Client: What chemical problem does this site on the archaeal small ribosomal subunit protein uS9 pose?

Consultant: Its largely helical surface mixes oily side chains with acidic and basic ones. A binder has to cover the greasy parts without burying charges that lack a partner.

Client: Here is the target: MSEMKIVVTSGKRKTATARAVIKPGKGRVRINSVPVEIHQPELARMKIMEPLIIAKELAEKVDIEVKTWGGGFMAQAEAARTAIARALLEFSGDEELRKAFLEYDRTLLVNDVRRKLPKIQGGRGARARRQTSYR

And the starting minibinder: QSESDRRLIRLLRRMAYAALYRGRESGYLEEAYAHAKRLVEFVERYSKLSEETKRLMRRMLREIDEYWEEYKREQ

Co-folded model of the target and the binder:
Amino acid sequence: MSEMKIVVTSGKRKTATARAVIKPGKGRVRINSVPVEIHQPELARMKIMEPLIIAKELAEKVDIEVKTWGGGFMAQAEAARTAIARALLEFSGDEELRKAFLEYDRTLLVNDVRRKLPKIQGGRGARARRQTSYR
Amino acid sequence: QSESDRRLIRLLRRMAYAALYRGRESGYLEEAYAHAKRLVEFVERYSKLSEETKRLMRRMLREIDEYWEEYKREQ
Repeated sequence: MSEMKIVVTSGKRKTATARAVIKPGKGRVRINSVPVEIHQPELARMKIMEPLIIAKELAEKVDIEVKTWGGGFMAQAEAARTAIARALLEFSGDEELRKAFLEYDRTLLVNDVRRKLPKIQGGRGARARRQTSYR
Repeated sequence: QSESDRRLIRLLRRMAYAALYRGRESGYLEEAYAHAKRLVEFVERYSKLSEETKRLMRRMLREIDEYWEEYKREQ
């Protein structure tokens, strides 16, 4: 009787949370029961797929189910991408993959839970730094 | 290997261009550009890809840059 390896990880971004379950499989990835390939919106899909593309050889050999909740769609995408990246690393134990993820974007592995720090409080003043009106 | 490379290119192209086009319509173009460029550049540099595939990815990067530059000129 063979042993099936199953790993559970999590990720957070602002008030959004993601939980990923990874097991041996054929590269099927679902976010809240929806295949990642049709996930919307497109920018969120791209962010979620970043760790899968970087680790494509491993990703083709596993199935990943992700549940997300809380926050907005981009925060959920960022939480999901972190949960997936952690799942891939814990499942494989691949230190070269860890280095690749960190070189690409540290937030793949580290929750960004920083609260918005007070900038100059009310001190944005009329001329604080000649702040532009860029959007 | 060769078929896998072609699937990767089609995926990256479809994904990046969809994000750019939708990002332009929705006000996210700069973020979509930054992410698409970062991902494609990283994959081209760090993946074990054929030279043909790398050439196609560099072409994709030029197209992404041209799209962004065209948008900036219109602003």

Consultant: Two binder helices lie against the site. Every structure and effect here is computed, from a model's assessment of the predicted interface, and none is measured. Each mutant is compared with the reference, the best design so far.

Client: What about E41S? Binder Glu41, in helix 2, has no lasting contact with the target.

Consultant: Predicted binding is improved, and this mutant becomes the reference. Ser41 makes no lasting contact either, so the contacts leave the gain unexplained.

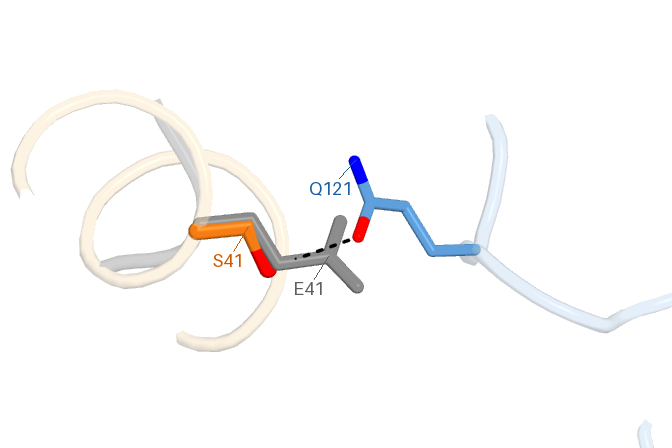
E41S near target Gln121, with the old binder overlaid on the new pose, the old side chain gray, the new one orange and target residues blue. Dashes in these pictures mark polar contacts in a single prediction; the text counts only contacts that most of the models share.

Client: And R22E? Arg22, in helix 1, forms a salt bridge with target Glu42.

Consultant: This improves predicted binding and is carried forward. Glu22 rests against target Pro41 and Glu42 and hydrogen-bonds to the backbone of Glu42 and Leu43. It probably caps the start of that target helix, where exposed amide groups welcome a carboxylate.

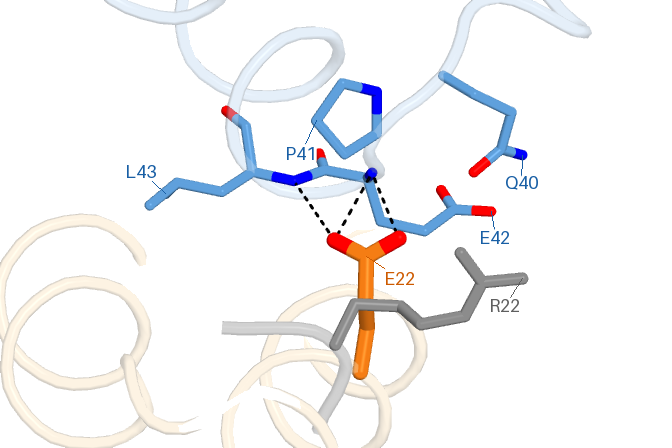
R22E with target Gln40, Pro41, Glu42 and Leu43.

Client: How about L12F with A32P? Leu12 leans on target Ile53, while Ala32 only grazes target Leu43 and Met46.

Consultant: Predicted binding is sharply reduced, so both are dropped. The model cannot place the binder reliably. Proline may disrupt helix 2, or phenylalanine may crowd the interface.

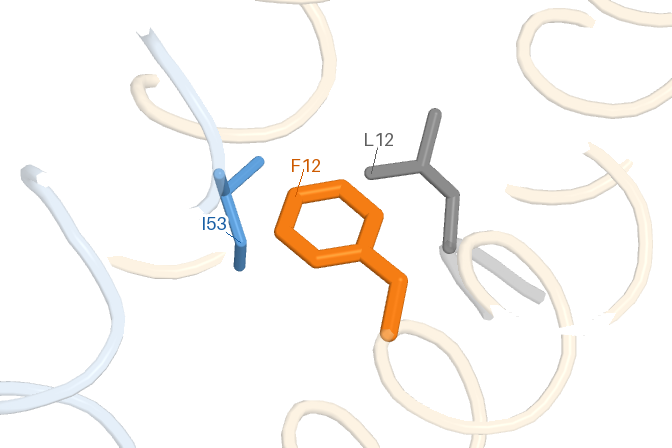
L12F with target Ile53.

Client: What does E31D do? Glu31 touches target Leu43 and pairs with Lys47, but sits near the similarly charged Glu78.

Consultant: It leaves predicted binding unchanged, and the reference stays. Asp31 keeps the Leu43 contact and salt bridge while avoiding Glu78, so either acid seems adequate.

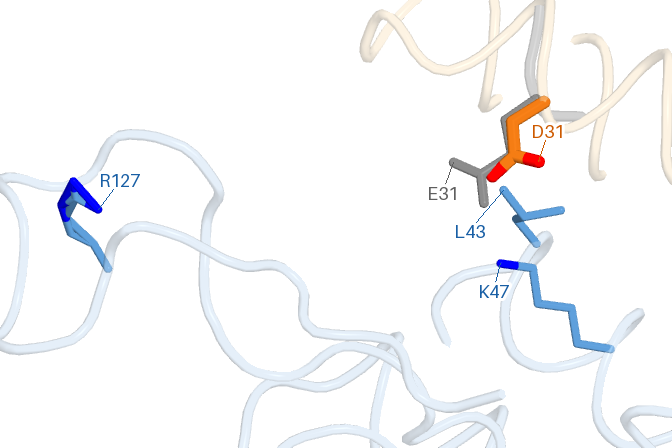
E31D with target Leu43, Lys47 and Arg127.

Client: Take E22D with L39H. Glu22 bonds to the target backbone, and Leu39 nestles against target Glu50, Ile53 and Tyr104.

Consultant: The pair is rejected, with predicted binding greatly reduced. No dependable pose emerges. Aspartate may fall short of the backbone, or polar histidine may fit poorly in leucine's place.

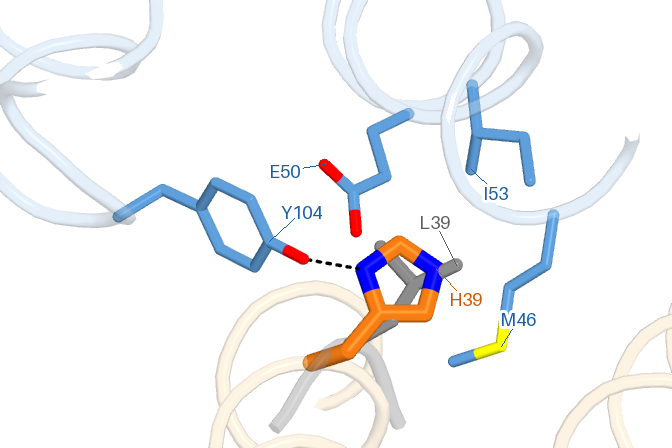
L39H with target Met46, Glu50, Ile53 and Tyr104.

Client: And M15L with H35T? Met15 covers target Met46, Met49 and Ile53, while His35 touches target Lys47 and hydrogen-bonds to Glu50.

Consultant: Predicted binding is improved, and both swaps join the reference. Leu15 meets target Arg45, Met46 and Met49, and Thr35 meets Leu43 and Met46. Binder Ser4 also gains a hydrogen bond to target Lys56. Compact side chains may fit better around Met46, though neither swap can be credited alone.

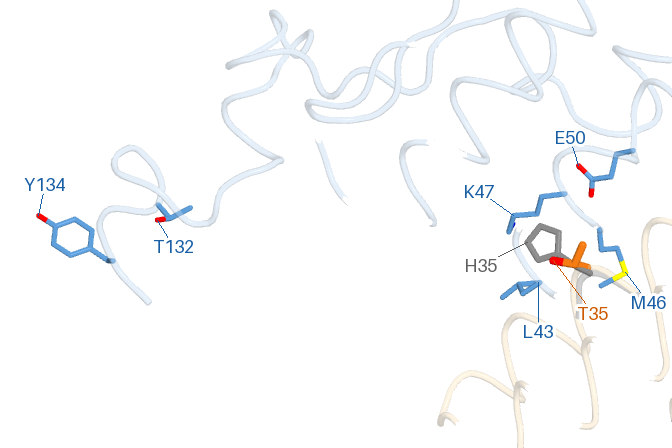
H35T with target Leu43, Met46, Lys47 and Glu50.

Client: What of Y28G with L39Y? Tyr28 lies against target Leu43 and Phe73, and Leu39 against Glu50, Ile53 and Tyr104.

Consultant: Here predicted binding is heavily reduced, and neither is kept. The binder's placement becomes uncertain. Tyrosine may be too bulky at 39, or glycine may loosen helix 2.

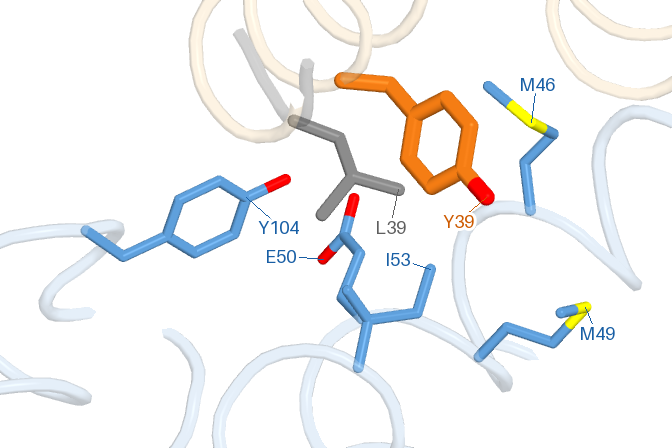
L39Y with target Met46, Met49, Glu50, Ile53 and Tyr104.

Client: How does A18P fare? Ala18, in helix 1, touches target Glu42.

Consultant: With predicted binding unchanged, the reference holds. Pro18 still touches Glu42. The backbone of binder Arg14 gains a hydrogen bond to target Arg45, while Ser4 loses its bond to target Lys56, so small adjustments may cancel.

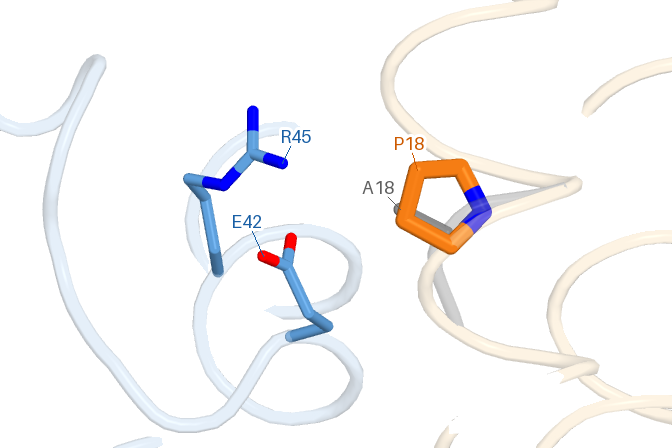
A18P with target Glu42 and Arg45.

Client: And A16L with R38A? Ala16 brushes target Met46. Arg38 lies along target Tyr104 and Asp105, hydrogen-bonding to the Tyr104 backbone.

Consultant: Predicted binding is reduced, so we discard them. Leu16 makes fuller contact with Met46, but Ala38 hardly reaches Tyr104, and binder Thr35 leaves target Leu43. Losing the arginine's hold is a plausible cause, as is crowding at 16.

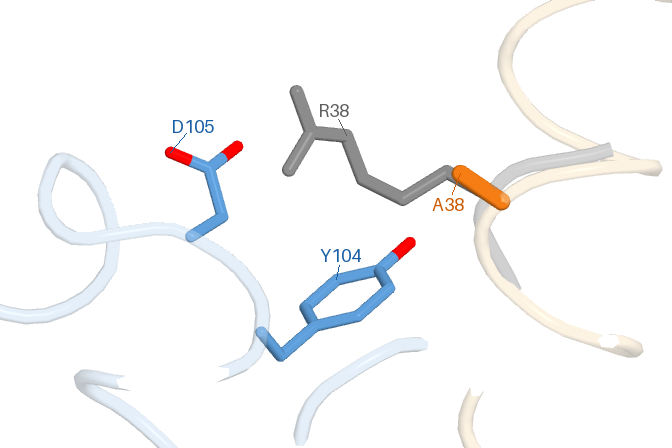
R38A with target Tyr104 and Asp105.

Client: What about A16Q with L39I? These replace the light touch on target Met46 and the leucine against Glu50, Ile53 and Tyr104.

Consultant: They are set aside, as predicted binding is much reduced. Gln16 finds no stable partner. Ile39 keeps target Ile53 and Tyr104 but trades Glu50 for Ile54, and contacts around Glu42, Leu43 and Lys47 are lost. Isoleucine's branching near the backbone may shift the helix, though glutamine could also be responsible.

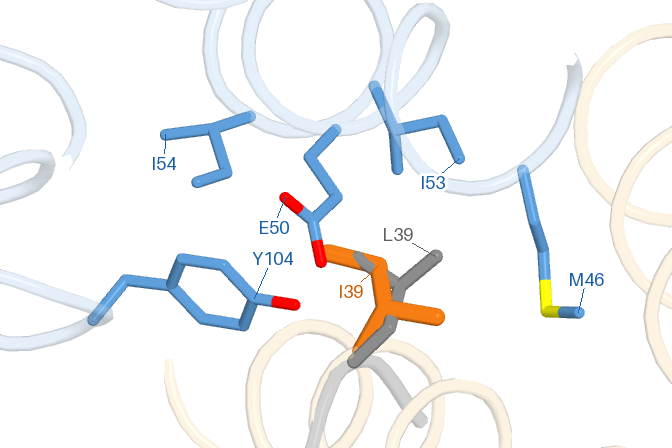
L39I with target Met46, Glu50, Ile53, Ile54 and Tyr104.

Client: Consider R7A with Y46H. Binder Arg7 has no persistent partner, and binder Tyr46 rests on target Glu103.

Consultant: Predicted binding is unchanged, and neither is adopted. Ala7 stays clear of the target, while His46 just skims Ala100 and Glu103. Both positions look peripheral.

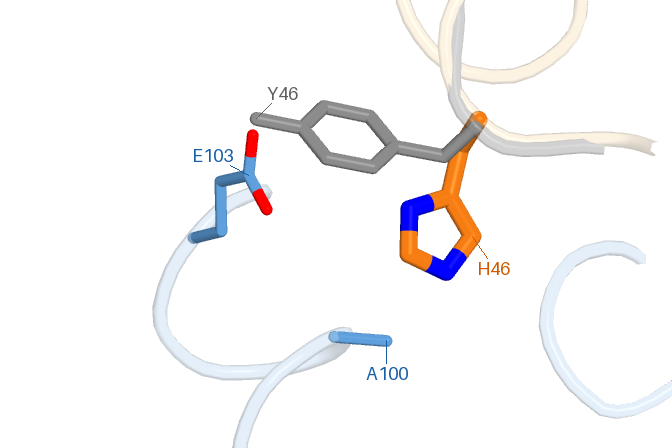
Y46H with target Ala100 and Glu103.

Client: And Y28Q with Y46K? The first tyrosine contacts target Leu43 and Phe73, the second Glu103.

Consultant: The reference stands, with predicted binding unchanged. Gln28 only brushes target Leu43 and Met74, while Lys46 forms a salt bridge with Glu103. A loss and a gain could offset, or both could be minor.

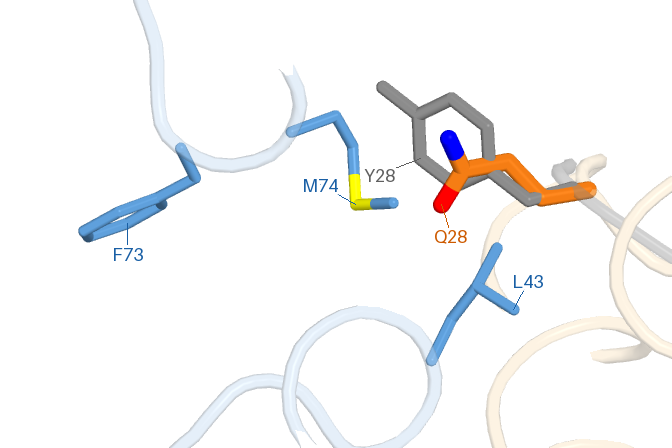
Y28Q with target Leu43, Phe73 and Met74.

Client: What happens with R14E? Binder Arg14 sits near another positive charge, target Arg45.

Consultant: The reversal leaves predicted binding unchanged and is not kept. Glu14 does pair with Arg45, but an exposed salt bridge often earns little because water competes for both charges.

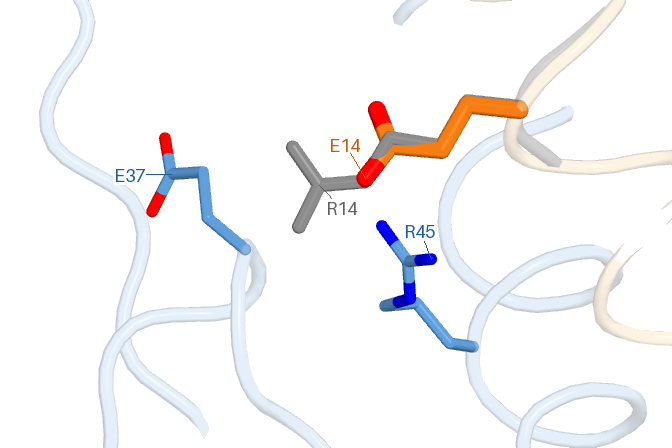
R14E with target Glu37 and Arg45.

Client: How about E22F with T35E? Glu22 bonds to the backbone of target Glu42 and Leu43, and Thr35 touches Leu43 and Met46.

Consultant: Predicted binding is unchanged, so the reference remains. Phe22 spreads over target Pro41, Glu42, Leu43 and Phe73. Glu35 pairs with target Lys47 but approaches the acidic Glu50. Ring contact may substitute for the backbone bonds, although the two swaps could mask each other.

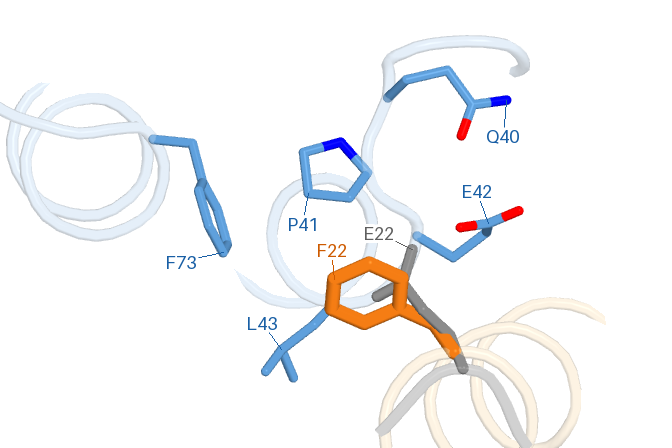
E22F with target Gln40, Pro41, Glu42, Leu43 and Phe73.

Client: And L12I with A19S? Leu12 contacts target Ile53, and Ala19 sits against target Glu42 and Met46.

Consultant: Neither is taken up, since predicted binding is unchanged. Ile12 still meets Ile53, and Ser19 hydrogen-bonds to the Glu42 backbone. Similar sizes probably preserve the fit.

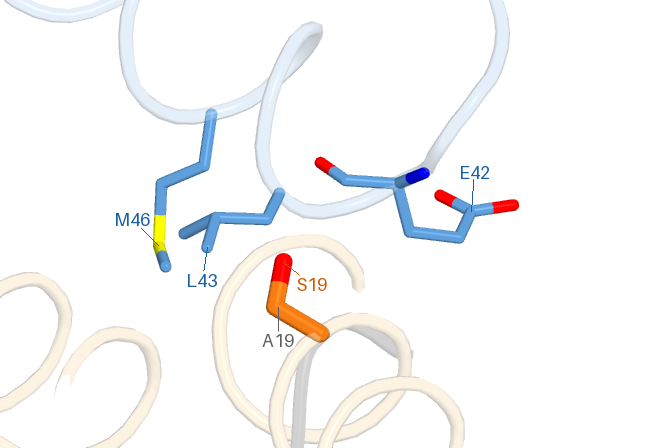
A19S with target Glu42, Leu43 and Met46.

Client: What does Y46K do alone, replacing the ring against target Glu103?

Consultant: Predicted binding is unchanged, and Tyr46 stays. Binder Lys46 and Arg45 both form salt bridges with Glu103, apparently worth no more than the ring at this edge.

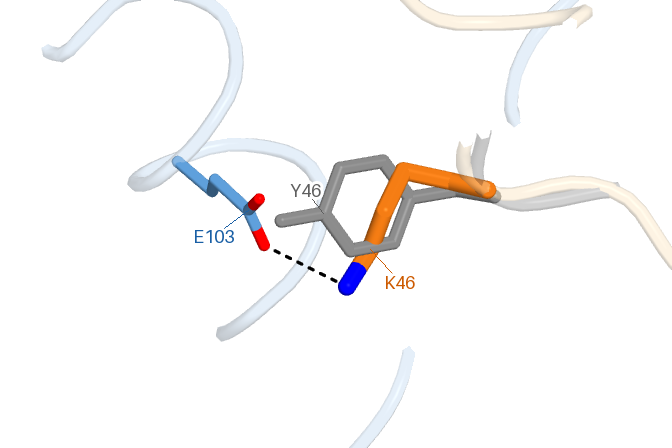
Y46K with target Glu103.

Client: And Y28M, where the tyrosine meets target Leu43 and Phe73?

Consultant: The mutant shows unchanged predicted binding and is not adopted. Met28 makes only glancing contact with target Leu43 and Met74, suggesting that the ring is dispensable.

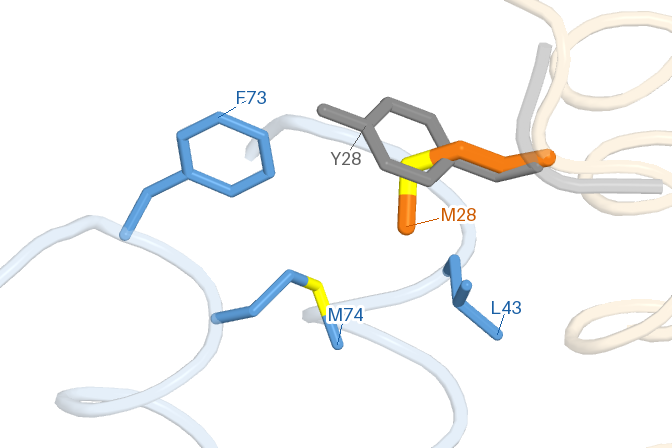
Y28M with target Leu43, Phe73 and Met74.

Client: Which design is best overall?

Consultant: The one carrying E41S, R22E, M15L and H35T. It has a confidently modelled interface, and its predicted binding is greatly improved over the start.

Its sequence is: QSESDRRLIRLLRRLAYAALYEGRESGYLEEAYATAKRLVSFVERYSKLSEETKRLMRRMLREIDEYWEEYKREQ

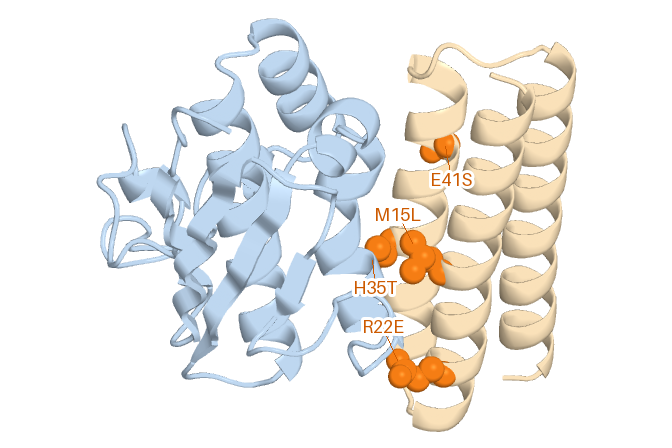
The final complex, with the target pale blue, the binder pale orange and side chains that differ from the start as orange spheres.

Client: So what does this target want from a binder?

Consultant: The predictions favor a snug, mostly nonpolar face over target Leu43, Met46, Met49, Ile53 and Tyr104. The binder supplies it through Leu11, Leu12, Leu15, Leu39 and the untested Phe42, with small residues at 19, 35 and 36. Around that, they favor Glu22 at the exposed target backbone, an acid at 31 near target Lys47, Arg38 beside target Tyr104, and serine over glutamate at 41. Binder positions 7, 14, 28 and 46 look tolerant, and extra salt bridges bring no clear predicted gain.

They argue against replacing Leu39, enlarging Ala16, trimming Arg38 or shortening Glu22, and against Phe12, Pro32 or Gly28. Each warning comes from paired swaps, but the one about Leu39 recurs most, since every mutant that alters it has much weaker predicted binding.